The target is a DUF2958 domain-containing protein from Bacteroidota: MKLYTQAQYEQLIKNGQNRGKDHYPVIKLFMPGTGCTWLITELDPEEPDLAFGLCDLGMGFPELGYVSLDEISSVKTRWGLGVERDLHFEAKYPISVYASAARSRDCITEDDTILSRFLKKKPPGCTPS

The starting binder is an antibody Fv, with each chain numbered sequentially: VH: DVQLQESGPSLVKPSQTLSLTCSVTGDYVQDNAWSWIRKFPGNRLEYMGYVDILLHTYYNPSLKSRISITRDTSKNQYYLDLNSVTTEDTATYYCANGRLEYWGQGTLVTVSA VL: DIVLTQSPATLSVTPGNSVSLSCRASQSIGVRLHWYQQKSHESPRLLIKAASILASGIPSRFSGSGSGTDFTLSINSVETEDFGMYFCQQNEELPPTFGGGTKLEIK

Modelled complex:
Amino acid sequence: MKLYTQAQYEQLIKNGQNRGKDHYPVIKLFMPGTGCTWLITELDPEEPDLAFGLCDLGMGFPELGYVSLDEISSVKTRWGLGVERDLHFEAKYPISVYASAARSRDCITEDDTILSRFLKKKPPGCTPS
Amino acid sequence: DVQLQESGPSLVKPSQTLSLTCSVTGDYVQDNAWSWIRKFPGNRLEYMGYVDILLHTYYNPSLKSRISITRDTSKNQYYLDLNSVTTEDTATYYCANGRLEYWGQGTLVTVSA
Amino acid sequence: DIVLTQSPATLSVTPGNSVSLSCRASQSIGVRLHWYQQKSHESPRLLIKAASILASGIPSRFSGSGSGTDFTLSINSVETEDFGMYFCQQNEELPPTFGGGTKLEIK
């Protein structure tokens, strides 16, 4: 299973060149039959195996951090299945929003009603309509 | 249904290593993260540590690097080793999954000369 | 480490009455507070996760509320099977920590 397309790879590297920004996740990886999910925003341009994102290893403690793509690809479930890319994932929020929502649910969630509650920025004039 | 069962000695002498086994049924040890927790006399619970699906471990600093958690996928078991025990390590020891949803029955370990 | 303080230490109740148990955290933990029941000679049983979410198979007479530092477990119409120890647990920071417990006993 390819973990990213060429376009995704280029975006991930571009994000890794601008580490101070609250990037949107580019890819979602998961391990079938487990609680493991990763939302990846960046690859290190000098060491592209080193990824940054939201890591949920099924422990109720989703956390931003670094992970080796080779490491997570080396692990197989009882079914012989490894890490897969979610082909239908489309990020709607910056990674900080996903991280905060995941902490409130003890797992990564894509539920828009939960995610929208964690937006940090309040645009001028939007609330008093 | 996931079931966890602790096994090992009920009595350990001070300065020895306490070694416990958790046997898992209804799930596969390679498909989850796994934890050890203990309850002291007087009902105080202490989280000891975990091993995750990637074989990374976390150990409570209170255990001063005396702890090791490992697993064996061929036996569907994971293990606790606690080195250099004292009488203050007397407790009921529980295995549990990483989310602490499923717990074993617990095993009382007494550390006594 | 985050300290969880449970009160009261012991709560005596006649079956059929309702009770509330308190857990207070030494710093904000958002909603990352979980409740466990432990009866004599049994393992802990998860009741409530993330402050207010009822765990699978738990009767609806149990409910949880709170966020930040103050949390409450409520049992509506206590039944004889509910007597035992109740612990809160946080997983906002490592190590996860537990409260000292509340003993629920028959009046």

The heavy chain faces a hydrophobic target patch around M31, L57, I72 and V75, and a loop bearing R78. Both chains meet the target's G58–F61 loop, and the light chain also faces the charged R103–D106 stretch. All structures and binding effects here are computed predictions, and none is a laboratory measurement. Each variant is made from, and compared with, the best design so far, called the working design.

Heavy G98, in CDR-H3, only grazes target M59. What does G98Y do?

Result: The predicted loss is large, and the complex can no longer be modelled reliably. There may be no room for a ring, or the loop may need glycine's flexibility. The starting sequence remains the working design.

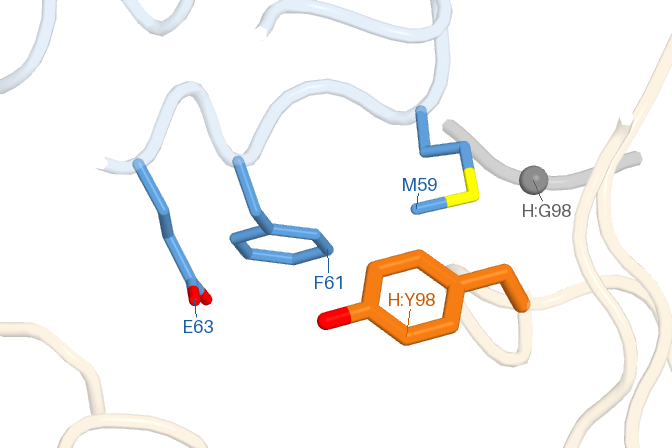
Heavy G98Y near target M59, F61 and E63, with the old side chain gray, the new one orange and target residues blue. Here and below, any dashes link polar atoms that lie close in one sampled model; a bond that most other predictions lack is treated as absent in the text.

Heavy L54, in CDR-H2, lies against target L57, I72 and V75. How does L54F fare?

Result: It is predicted to be beneficial and enters the working design. Phenylalanine keeps those contacts and also reaches target M31, W38 and E71. The larger ring probably fills this mostly hydrophobic patch more completely.

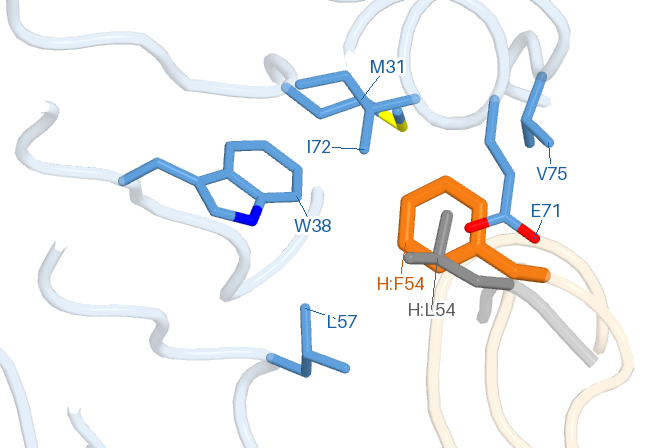
Heavy L54F with target M31, W38, L57, E71, I72 and V75.

Heavy D52 now only brushes target L57, and light A51, in CDR-L2, has no lasting target contact. What follows from heavy D52N with light A51D?

Result: The pair is expected to enhance affinity, and both mutations are kept. N52 still only brushes L57 and D51 has no stable partner in this model, so direct contacts do not explain the gain, and neither mutation can be credited alone.

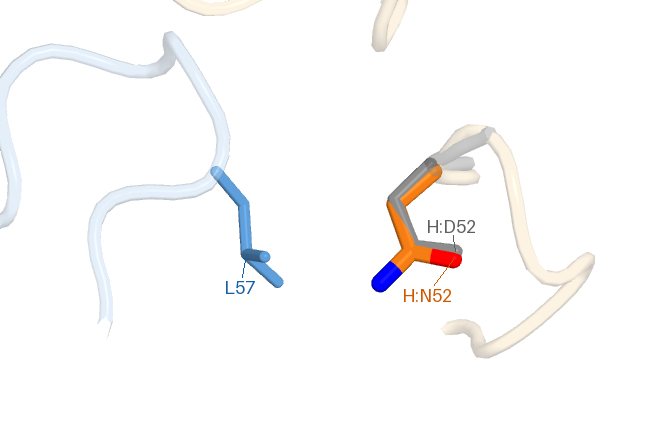
Heavy D52N beside target L57.

Light I53 rests against target R105. Light N91, in CDR-L3, hydrogen-bonds to the backbone of target G60 and touches F61. What if light I53V and N91S are combined?

Result: The variant is predicted to be strongly deleterious, with no dependable binding arrangement, and is dropped. Both side chains become shorter and may fall short of their partners, though their effects cannot be separated.

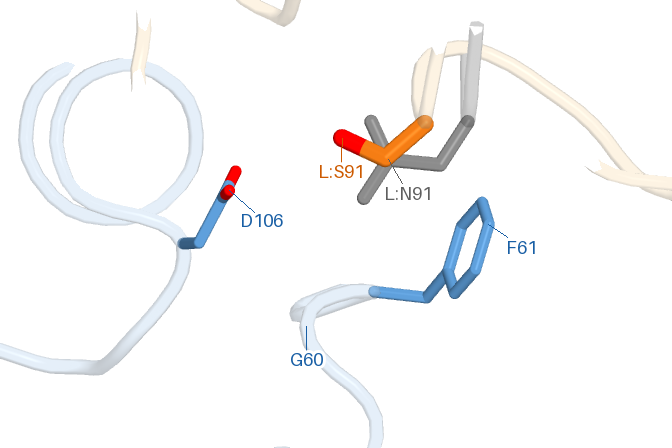
Light N91S with target G60, F61 and D106.

Heavy I53 contacts target M31, T34 and C36, while heavy H56 hydrogen-bonds to target E71. How do heavy I53L and H56K perform together?

Result: They give a predicted loss and are not kept. K56 forms a salt bridge with E71, but L53 retains only T34 and C36. Losing M31 may reflect a poorer fit, although the lysine could also be responsible.

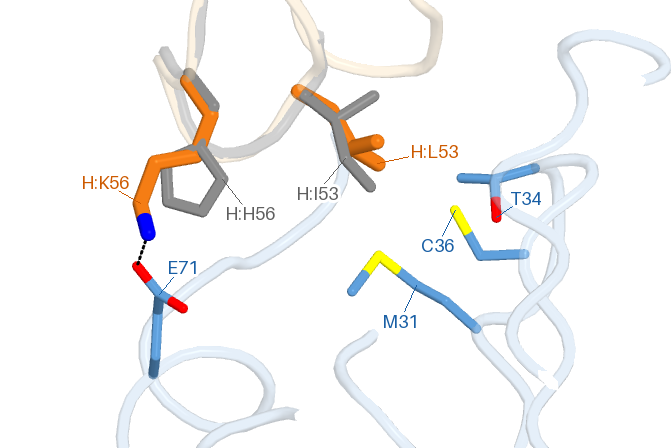
Heavy I53L and H56K with target M31, T34, C36 and E71.

What about heavy I53P alone, replacing the same isoleucine against target M31, T34 and C36?

Result: This is expected to reduce affinity sharply, and no reliable complex emerges. Proline offers less hydrophobic reach and constrains the backbone, which may distort CDR-H2. Isoleucine stays.

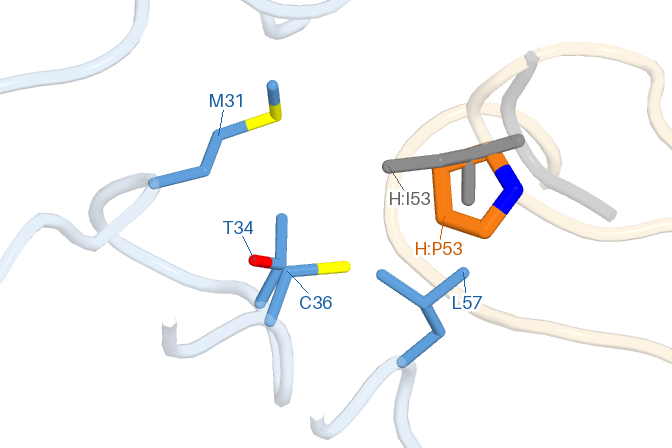
Heavy I53P with target M31, T34, C36 and L57.

Light N91 hydrogen-bonds to the target G60 backbone and leans on F61. What is the effect of N91D by itself?

Result: It is predicted to be deleterious, so asparagine stays. D91 still touches F61 but loses the G60 bond, plausibly because aspartate lacks the amide that can donate to a backbone carbonyl. The salt bridge to target D106 also passes from light R32 to heavy R99.

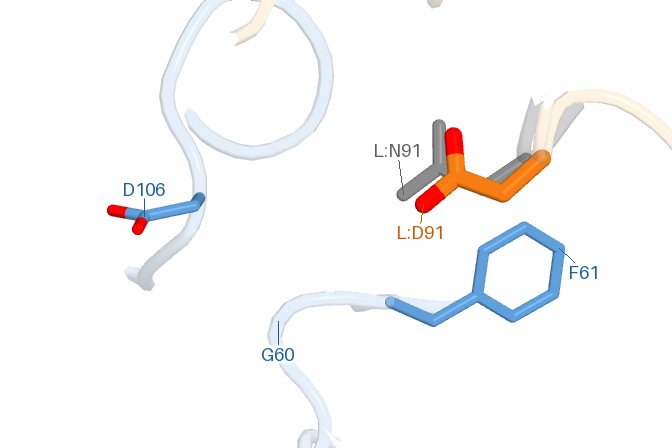
Light N91D with target G60, F61 and D106.

Heavy Q30, in CDR-H1, sits against target R78. What does Q30E do?

Result: The mutation is predicted to be neutral and is not adopted. E30 keeps the contact and adds a salt bridge, and the heavy T73 backbone also bonds to R78. The cost of stripping water from the charges may offset their attraction.

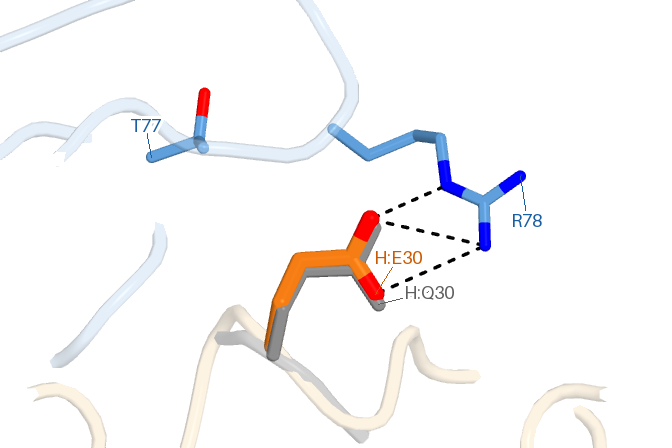
Heavy Q30E with target T77 and R78.

Heavy N32 makes glancing contact with target T34, and heavy A33 sits against target M59. What comes of heavy N32Q with A33Y?

Result: A large predicted loss rules out the pair, and the binder's placement becomes uncertain. Tyrosine may crowd M59 where alanine fits, but the longer glutamine could contribute too.

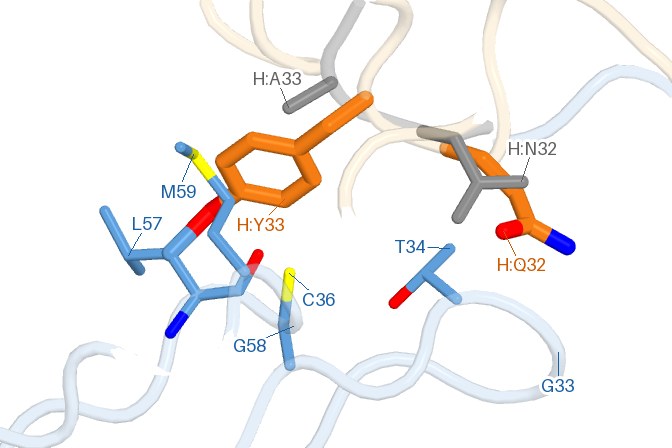
Heavy A33Y and N32Q with target G33, T34, C36 and L57–M59.

Light S52, in CDR-L2, makes no sustained contact with the target. How does S52G fare?

Result: A predicted gain brings it into the working design. Glycine makes no steady contact either, but light H34 now hydrogen-bonds to target D106, and heavy Q30 touches target T77 and bonds to its backbone. The effect seems indirect, perhaps because a more flexible loop lets the binder settle differently.

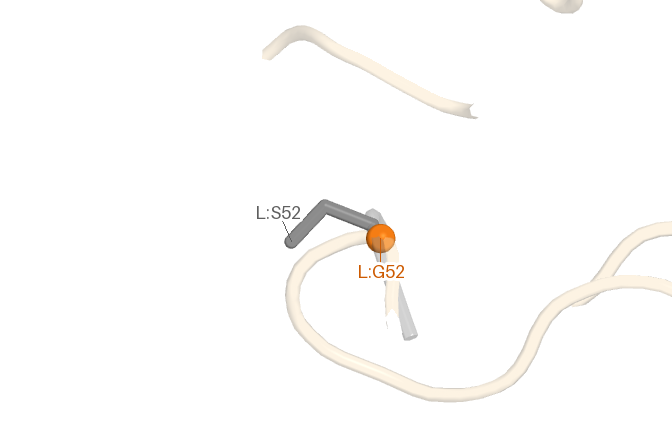
Light S52G, with no target residue close enough to be drawn.

Heavy Y50 presses against target M59. Light E92 holds target R103 through a salt bridge and a backbone hydrogen bond. What happens with heavy Y50F and light E92G?

Result: The combination is expected to reduce affinity greatly and is discarded. F50 still meets M59, whereas G92 loses both links to R103 and merely skims target F61. The missing R103 anchor is the likelier cause, though removal of the tyrosine hydroxyl is not tested separately.

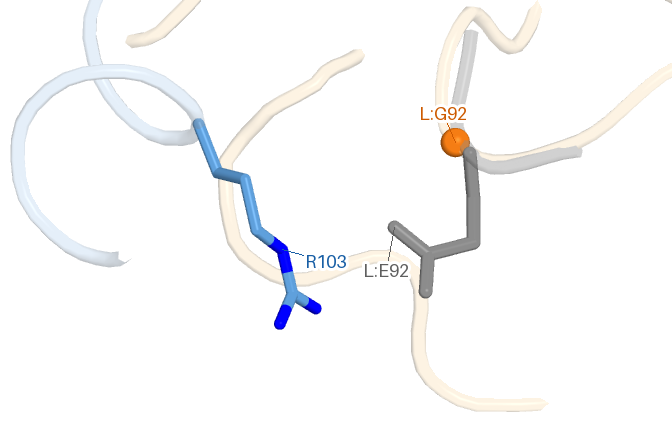
Light E92G beside target R103.

Heavy Y28, in CDR-H1, lies along target R78. What is the effect of Y28K?

Result: The predicted loss is large, so tyrosine stays. K28 still touches R78, and heavy D27 gains a salt bridge to it, while heavy Q30 lets go of target T77 and R78. An aromatic ring probably suits the arginine better than another positive charge does.

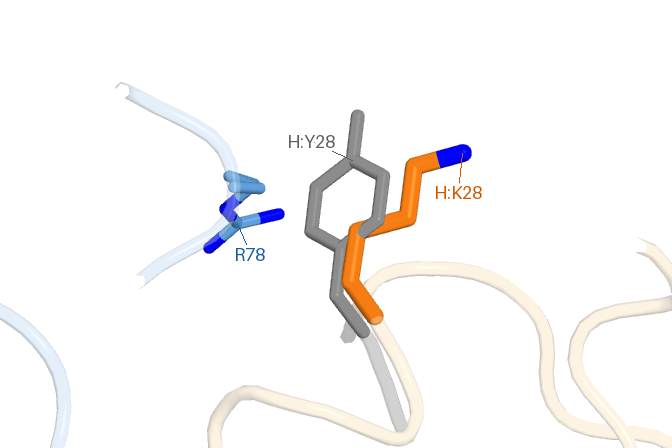
Heavy Y28K beside target R78.

Heavy Y50 contacts target M59, and in the current working design light D51 lies against target R105 and forms a salt bridge with it. How do heavy Y50G and light D51N fare?

Result: They are predicted to be strongly deleterious and are set aside. G50 hardly reaches M59, and N51 gives up R105, only grazing target S104 and R117. Losing either the hydrophobic cover or the charge pair could account for this.

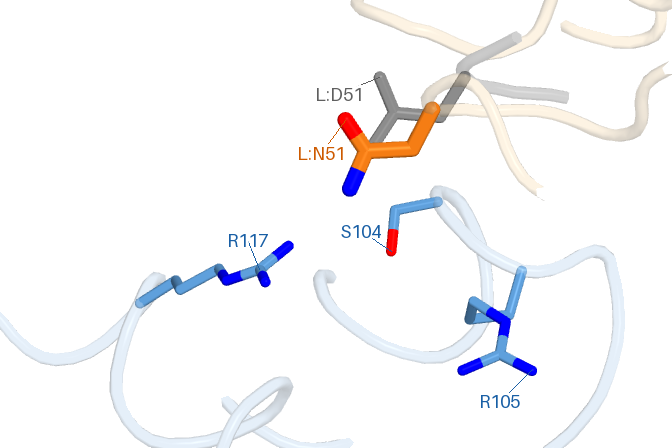
Light D51N with target S104, R105 and R117.

Heavy D31 touches target T77 and hydrogen-bonds to the R78 backbone. What does D31E do?

Result: Predicted affinity is essentially unchanged, and aspartate stays. E31 keeps both contacts and adds a salt bridge to R78, but heavy Q30 loses its hold on T77 and R78. The changes may roughly cancel.

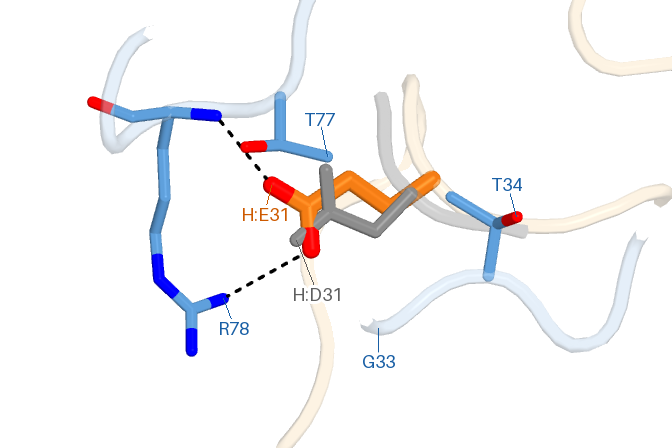
Heavy D31E with target G33, T34, T77 and R78.

Light R32, in CDR-L1, bonds to the backbones of target G60 and R103, lies against R103 despite their like charges, and forms a salt bridge with D106. Light N91 bonds to the G60 backbone and D106 and touches F61. What follows from light R32K with N91Q?

Result: The pair is rejected with a large predicted loss. K32 keeps R103 and D106, and Q91 keeps F61 but bonds to the target M59 backbone instead of G60 and D106. Neither now holds G60, which suggests that this network depends on side-chain shape and length as well as charge.

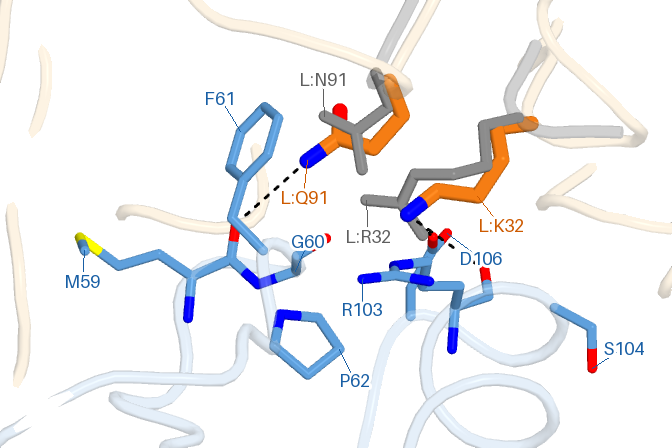
Light R32K and N91Q with target M59–P62, R103, S104 and D106.

Heavy D31 rests on target T77 and bonds to the R78 backbone. How does D31Y compare?

Result: It is expected to reduce affinity and is not kept. Y31 retains those contacts, reaches target T34, V75 and K76, and bonds to the K76 backbone. Heavy Q30 loses its contacts, but that also happens with the neutral D31E. The wider contact does not explain the loss; an acid may simply suit the surroundings of R78 better.

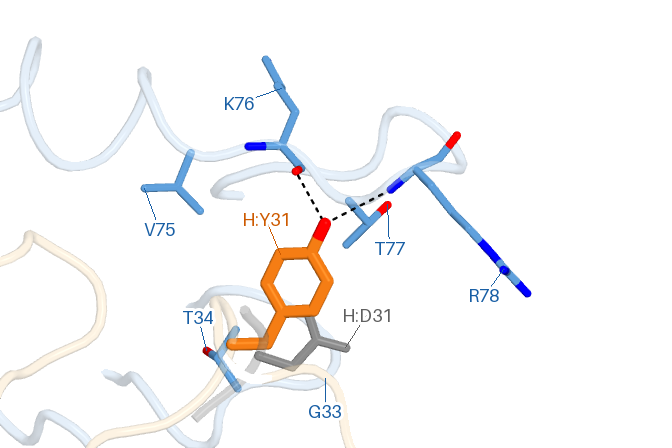
Heavy D31Y with target G33, T34 and V75–R78.

The best design overall carries heavy D52N and L54F with light A51D and S52G. It shows a large predicted gain over the start, and its interface is modelled with confidence.

Its sequence is: VH: DVQLQESGPSLVKPSQTLSLTCSVTGDYVQDNAWSWIRKFPGNRLEYMGYVNIFLHTYYNPSLKSRISITRDTSKNQYYLDLNSVTTEDTATYYCANGRLEYWGQGTLVTVSA VL: DIVLTQSPATLSVTPGNSVSLSCRASQSIGVRLHWYQQKSHESPRLLIKADGILASGIPSRFSGSGSGTDFTLSINSVETEDFGMYFCQQNEELPPTFGGGTKLEIK

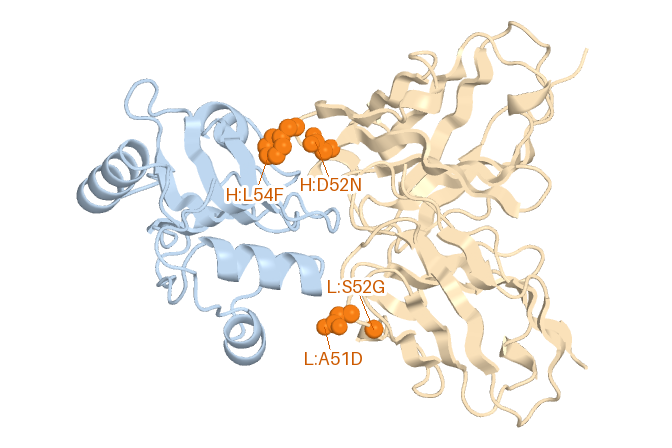
The final complex, with the target pale blue, the binder pale orange and side chains that differ from the start as orange spheres.

Against this target, the predictions favor hydrophobic bulk where there is room for it: phenylalanine at heavy 54 against target M31, W38, I72 and V75, beside isoleucine at heavy 53. Target M59 appears best served by heavy Y50 with small residues at heavy 33 and 98. At target R78, they favor tyrosine at heavy 28 and an acid at heavy 31, while extra salt bridges bring no clear benefit.

On the light chain, the predictions favor R32 and N91 bonding to the target G60 backbone and D106, which heavy R99 also reaches, along with acids at 92 and 51 facing target R103 and R105. Glycine at light 52 seems to help indirectly. The support for light 32, 51 and 92 and heavy 33 and 50 is less certain, since each was changed only alongside another position.

The changes to avoid, on these predictions, are bulky rings at heavy 31 or 98, proline at heavy 53, a positive charge at heavy 28, and replacements that release target G60 or R103.